Q: The target is plastocyanin from Gammaproteobacteria: MIRETLRWALLAAPLLLGGHAVAGQTVEVAIVKFAFTPAELTIKAGDTVRWVNKEKRQYHSVWFEQQGEPEPPYFFPGESVERTFDTAGEFPYRCGPHPMMRGVIRVE

The starting nanobody, numbered sequentially along its chain, is: QVQLQESGGGLVQAGGSLRLSCAASERLNDIHRMGWYRQAPGKEREFVATISSSGSANYADSVKGRFTISRDNAKNTVYLQMNSLKPEDTAVYYCAAYEIGDGELADYWGQGTQVTVSS

A model of the two together, with the target as the first chain:
Amino acid sequence: MIRETLRWALLAAPLLLGGHAVAGQTVEVAIVKFAFTPAELTIKAGDTVRWVNKEKRQYHSVWFEQQGEPEPPYFFPGESVERTFDTAGEFPYRCGPHPMMRGVIRVE
Amino acid sequence: QVQLQESGGGLVQAGGSLRLSCAASERLNDIHRMGWYRQAPGKEREFVATISSSGSANYADSVKGRFTISRDNAKNTVYLQMNSLKPEDTAVYYCAAYEIGDGELADYWGQGTQVTVSS
């Protein structure tokens, strides 16, 4: 009967929507010329941000100072650091040694 | 005032191994970061690997799993073990050292050692 098949499909649709986990993406932020590029980045919960130091001769860091985190270690040309964001919110950050270098991660 | 001397370069067939060494004129604990960069003809210098004074290592994606950076504090020497070498690894390999004092970065470079990987 068509009604039995339709009832089955409706039950499966809510289970698919409610129970499906989507693997996060990795989004790059380049660090060059004393700037985070892009400075403002919107991502989804579960995504990872990878900061890549593309300077020729300068070290940097990614410091979530306003979240109360301690100043992190520096990373040098060619190195990268990653962070996965699991909670929706707004996460401003700065470079430790260069306080005018600022960025924000917005997590939806 | 850090002086760096590389050694261990040479000619090797693809799939082979080499071990590079970089002797430093100062104690490794007094150097914030040391590493290896490489430059192929006609290309920009590129990152290969670094190691911190605490022993934490970072690698370029192109060498991860094939190269290992290590340090021997007693010998003031940093090593790059290069396995499964490919023709694309052919380059001059430079040792680099970074010092941070009073908010100022100083970077030091060796003269380079040639690595050639034949197919």

A: All structures and binding effects here are inferred by computation, not measured.

Q: The nanobody's Asn58 rests against target Glu79, Gly103 grazes target Tyr59, and Asp107 salt-bridges target Arg57. Do Asn58 to Ser, Gly103 to Val and Asp107 to Tyr make it a weaker binder?

A: Yes, predicted binding is weaker, with no reliable pose. Losing the salt bridge may contribute.

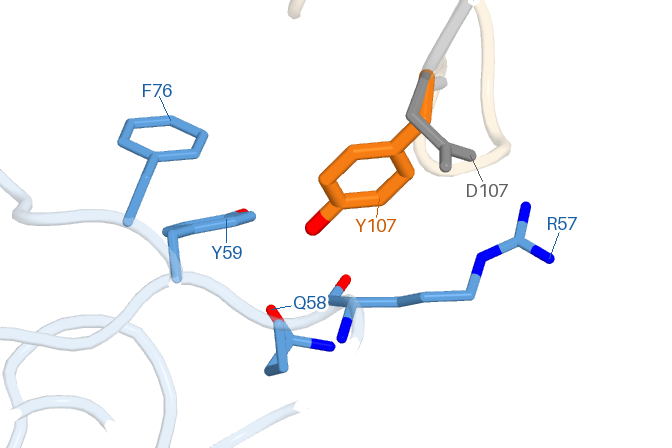
Asp107 to Tyr is overlaid on the earlier pose, with the old side chain gray, the new one orange and target residues, including Arg57, blue. These views use one predicted model apiece and draw its polar contacts as dashes; the text counts only contacts that most of the models share.

Q: Thr50 hydrogen-bonds to target Glu79, and Leu105 lies against target Arg57 and Tyr59. Any binding penalty from Thr50 to His, Leu105 to Asp and Asp107 to Val?

A: Yes, a predicted penalty. The pose is uncertain, perhaps because polar and hydrophobic contacts are disturbed together.

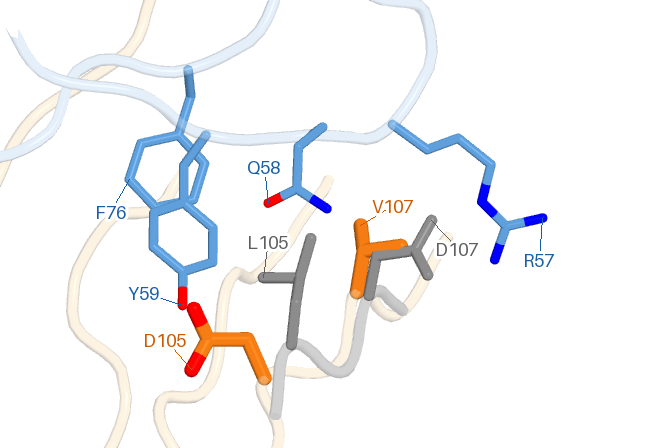
Leu105 to Asp and Asp107 to Val are overlaid near target Arg57 and Tyr59.

Q: His32 in CDR1 and Tyr98 in CDR3 both touch target Phe76. Does the variant with His32 to Asp and Tyr98 to Phe outperform the starting design?

A: No, it is predicted to underperform. Without a dependable pose, the contacts cannot say why.

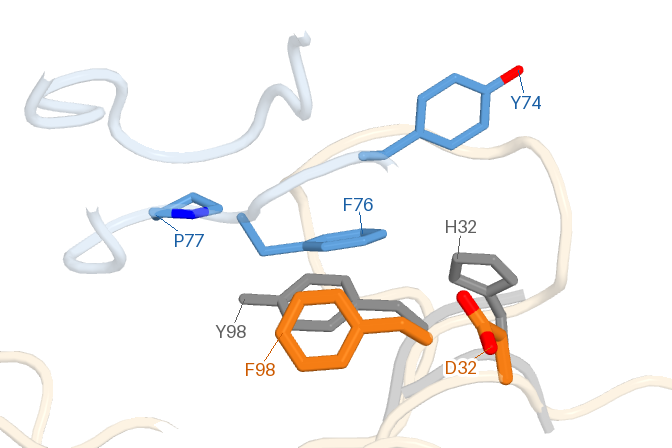
Tyr98 to Phe and His32 to Asp are overlaid near target Phe76.

Q: Arg33 salt-bridges the target's Glu79, hydrogen-bonds to its Tyr74 backbone and leans on its Phe76. Would Arg33 to His with Leu105 to Trp be expected to raise or lower binding?

A: Lower it, most likely, and no clear pose emerges. Histidine is probably too short and too weakly charged to replace arginine.

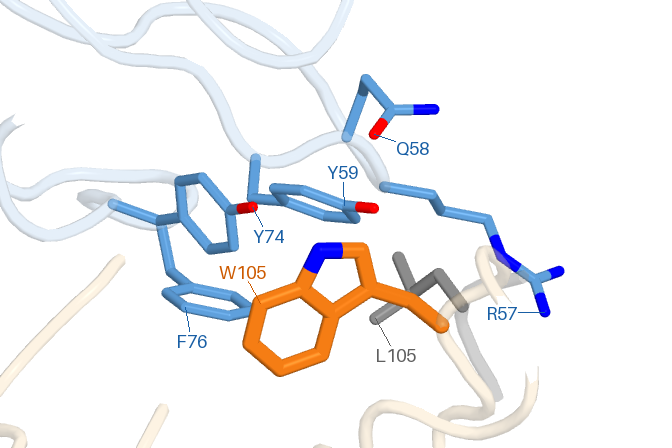
Leu105 to Trp is overlaid near target Arg57 and Tyr59.

Q: Does combining Arg33 to His, Asn58 to Ile and Tyr98 to Leu, around target Phe76 and Glu79, lose or gain affinity?

A: It loses predicted affinity and cannot be placed reliably. The missing arginine is again a suspect.

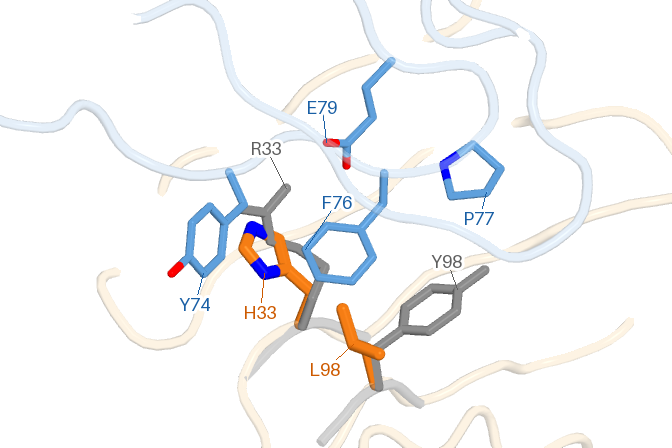
Arg33 to His and Tyr98 to Leu are overlaid near target Phe76 and Glu79.

Q: Ile100 sits against target Tyr59 and Tyr74. Do the CDR3 mutations Tyr98 to Phe, Ile100 to Gln and Leu105 to Met damage the interface?

A: Yes, modelled binding suffers, so the starting design stays. The pose is unresolved, but polar glutamine may suit those rings poorly.

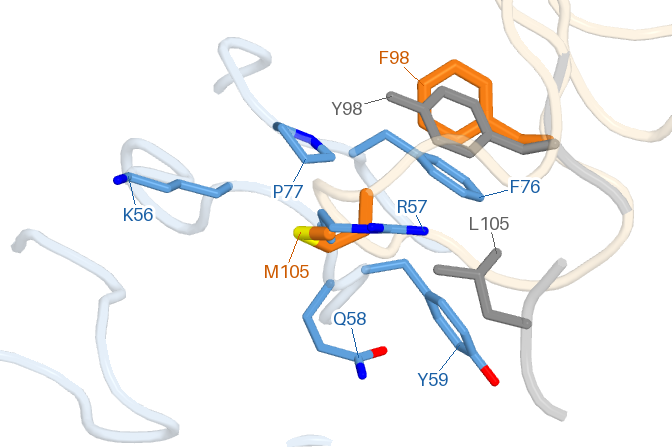
Leu105 to Met and Tyr98 to Phe are overlaid near target Tyr59 and Phe76.

Q: Ala106 has no lasting target contact. Any penalty from Ala106 to Tyr together with Tyr98 to Phe, beside target Phe76?

A: None; it's a large predicted bonus, and both are carried forward. Phe98 touches target Phe76 and Pro77, while Leu105 gains target Gln58 and Pro77. Tyr106 makes no steady contact, so it may help shape the loop, though neither mutation is tested alone.

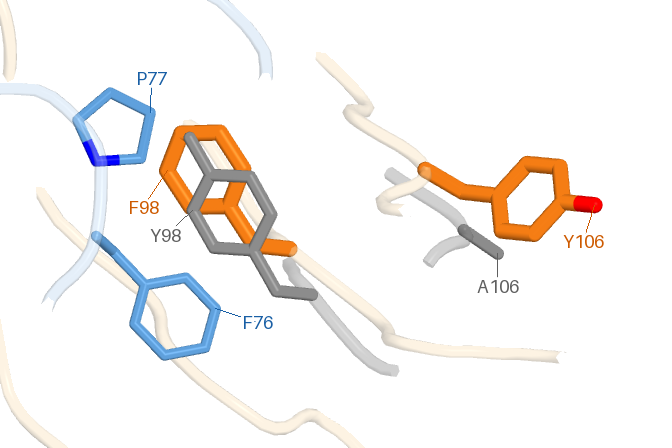
Tyr98 to Phe and Ala106 to Tyr appear with target Phe76 and Pro77.

Q: Ile100 and Leu105 now both touch target Tyr59 and Phe76. Does a variant with Ile100 to Glu and Leu105 to Tyr outperform the best design so far?

A: No, it is predicted to underperform badly, with no trustworthy pose. A charge and a bulky ring probably disrupt the hydrophobic fit.

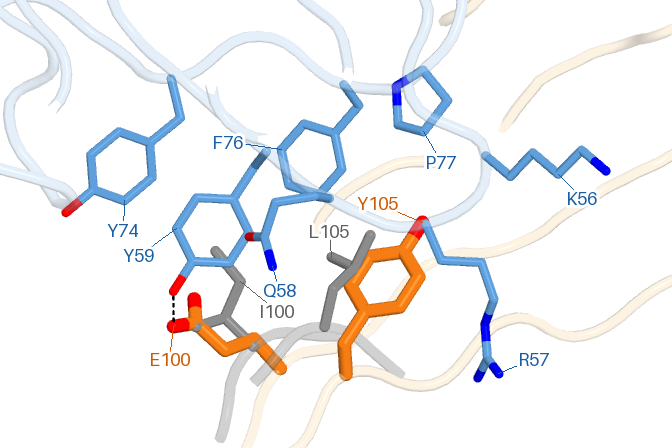
Leu105 to Tyr and Ile100 to Glu appear with target Tyr59, Tyr74 and Phe76.

Q: His32 touches target Phe76, while the nanobody's Glu99 and Gly101 lack steady contacts. Would His32 to Asp, Glu99 to Lys and Gly101 to Ile be expected to raise or lower binding?

A: Raise it, most likely, and all three are kept. Asp32 still meets Phe76, and the nanobody's Gly103 backbone gains a hydrogen bond to target Tyr59. CDR3 may settle into a better shape, but no single mutation can take the credit.

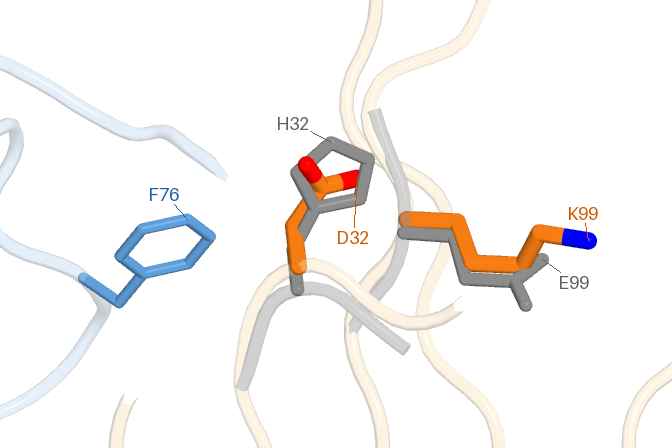
His32 to Asp and Glu99 to Lys appear with target Phe76.

Q: Phe98, Ile100 and Leu105 gather around target Phe76. Is affinity lost or gained with Phe98 to Tyr, Ile100 to Thr and Leu105 to Asp?

A: Much is predicted to be lost, along with any clear pose. These more polar side chains probably cover the aromatic patch poorly.

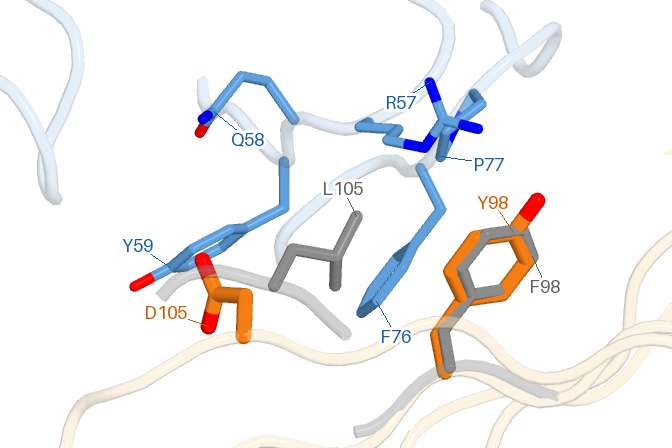
Leu105 to Asp and Phe98 to Tyr are overlaid on the earlier pose near target Phe76 and Pro77.

Q: Arg33 and Asn58 both meet target Glu79, and Asn58 also hydrogen-bonds to the target's Ser80 backbone. Do Arg33 to Gln and Asn58 to His damage the interface?

A: Yes, predicted binding suffers greatly. The placement is uncertain, but neutral glutamine cannot keep the salt bridge, a plausible cause.

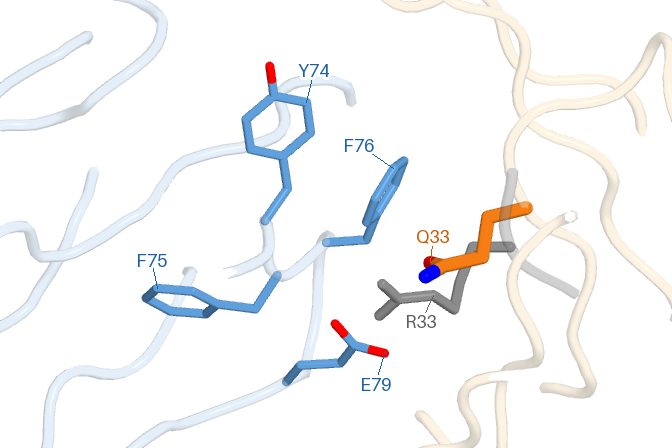
Arg33 to Gln appears with target Tyr74, Phe76 and Glu79.

Q: Any penalty from Asn58 to Lys, beside target Glu79 and Ser80, plus Phe98 to Tyr, against target Phe76 and Pro77?

A: Essentially none is predicted, and no bonus either, so neither is kept. Both new residues preserve those contacts, and the nanobody's Lys64 is no longer near the like-charged target Arg50. Position 98 seems to accept either ring here.

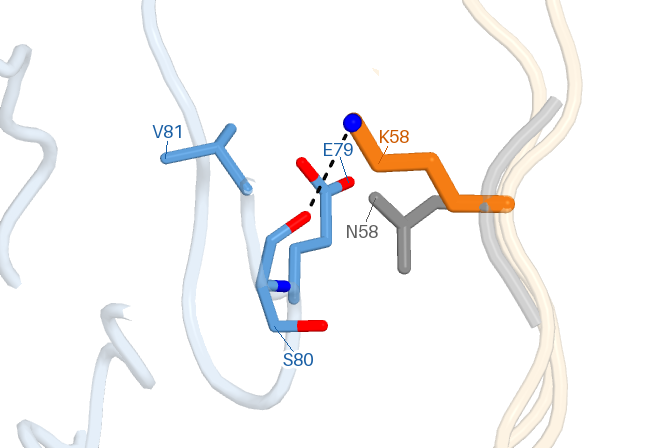
Asn58 to Lys appears with target Glu79 and Ser80.

Q: Gly103 hydrogen-bonds to target Tyr59, which Glu104 brushes, and Asp107 pairs with target Arg57. Does a variant with Gly103 to Lys, Glu104 to His and Asp107 to Arg outperform the best design so far?

A: No, they are predicted to perform about alike, so the design stays unchanged. Lys103 keeps the backbone bond, and His104 has no steady contact. Arg107 lies against Arg57 despite their like charges, and its new hydrogen bond to the target's Lys56 backbone may offset the lost salt bridge.

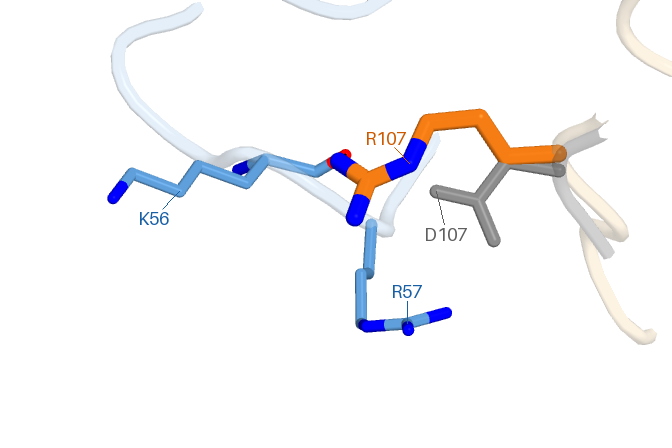
Asp107 to Arg appears with target Lys56 and Arg57.

Q: Asp32, Asn58 and Gly103 meet target Phe76, Glu79 and Tyr59, respectively. Would Asp32 to Trp, Asn58 to Lys and Gly103 to Tyr be expected to raise or lower binding?

A: Lower it sharply, most likely, leaving no credible pose. Since Lys58 is tolerated in another variant, crowding by the new rings seems the likelier cause.

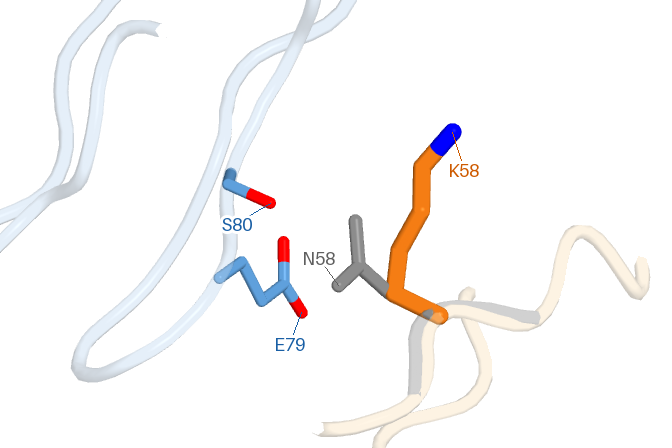
Asn58 to Lys is overlaid on the earlier pose near target Glu79 and Ser80.

Q: Ile100 touches target Tyr59, Tyr74 and Phe76, while Leu105 spans target Arg57 through Tyr59, Phe76 and Pro77. Does Ile100 to Phe with Leu105 to Asn lose or gain affinity?

A: It loses a great deal of predicted affinity, and its pose is doubtful. Phenylalanine may be too bulky, and asparagine too polar.

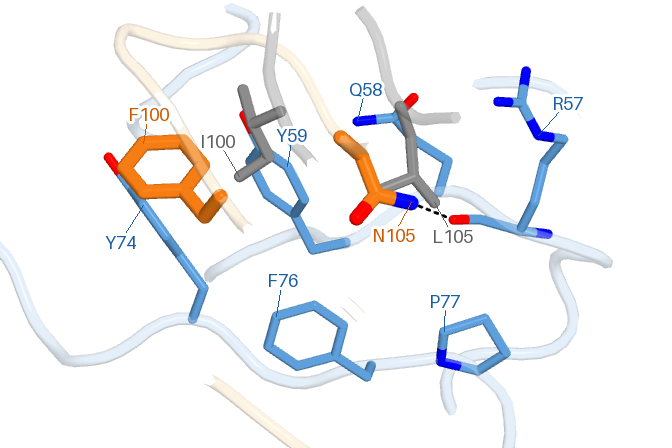
Leu105 to Asn and Ile100 to Phe appear with target Tyr59, Tyr74 and Phe76.

Q: Arg33, Phe98 and Asp107 engage target Glu79, Phe76 and Arg57, respectively. Do Arg33 to Asn, Phe98 to Ile and Asp107 to Ser damage the interface?

A: Yes, modelled binding suffers severely, with no settled pose. Removing two salt bridges and an aromatic ring together is probably too costly.

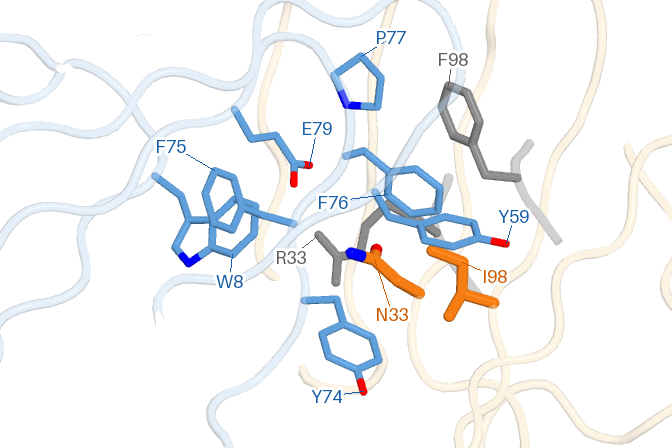
Arg33 to Asn and Phe98 to Ile appear with target Phe76, Pro77 and Glu79.

Q: Asp32 and Ile100 touch target Phe76, and Thr50 hydrogen-bonds to target Glu79. Any penalty from Asp32 to Leu, Thr50 to His and Ile100 to Phe?

A: Yes, a heavy predicted penalty. There is no reliable pose to explain it, though rings may fit poorly at positions 50 and 100.

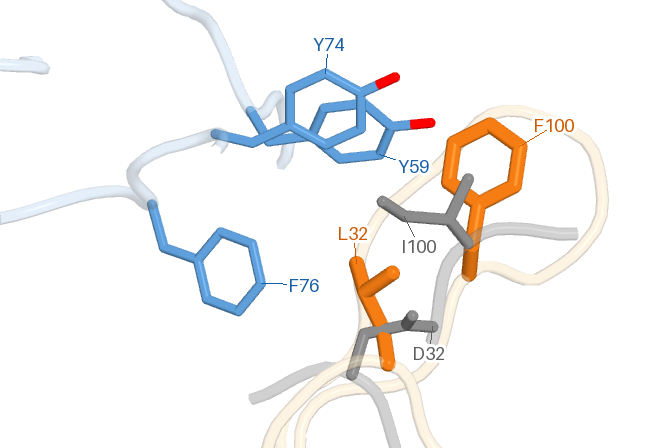
Ile100 to Phe and Asp32 to Leu appear with target Tyr59, Tyr74 and Phe76.

Q: Which design is best overall?

A: The one carrying His32 to Asp, Tyr98 to Phe, Glu99 to Lys, Gly101 to Ile and Ala106 to Tyr. It has a confidently modelled interface and is predicted to bind far better than the start: QVQLQESGGGLVQAGGSLRLSCAASERLNDIDRMGWYRQAPGKEREFVATISSSGSANYADSVKGRFTISRDNAKNTVYLQMNSLKPEDTAVYYCAAFKIIDGELYDYWGQGTQVTVSS

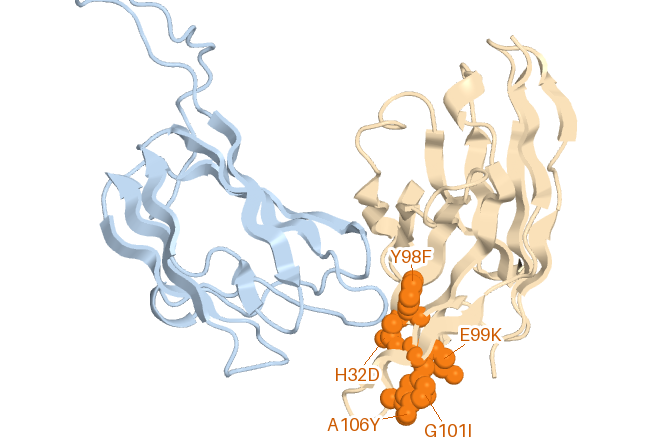
The final complex shows the target in pale blue and the nanobody in pale orange, with mutated side chains as orange spheres.

Q: What does this target want from a binder?

A: The predictions favor hydrophobic cover for the target's Tyr59, Tyr74, Phe76 and Pro77, supplied by an aromatic ring at nanobody position 98 and the branched Ile100 and Leu105. Around target Glu79, they favor the long, positive Arg33 and the small, hydrogen-bonding Thr50. The framework's Tyr37, Glu44, Phe47 and Asp61 add contacts, but are never varied.

Positions 58 and 107 appear more forgiving when the replacement can hydrogen-bond to the target's backbone. Both gains include mutations at CDR3 positions without steady target contact, so loop shape may matter too.

The predictions disfavor variants that replace Arg33, put histidine at 50, or place polar or aromatic side chains at 100 and 105. Because every variant combines mutations, each of these preferences remains an inference.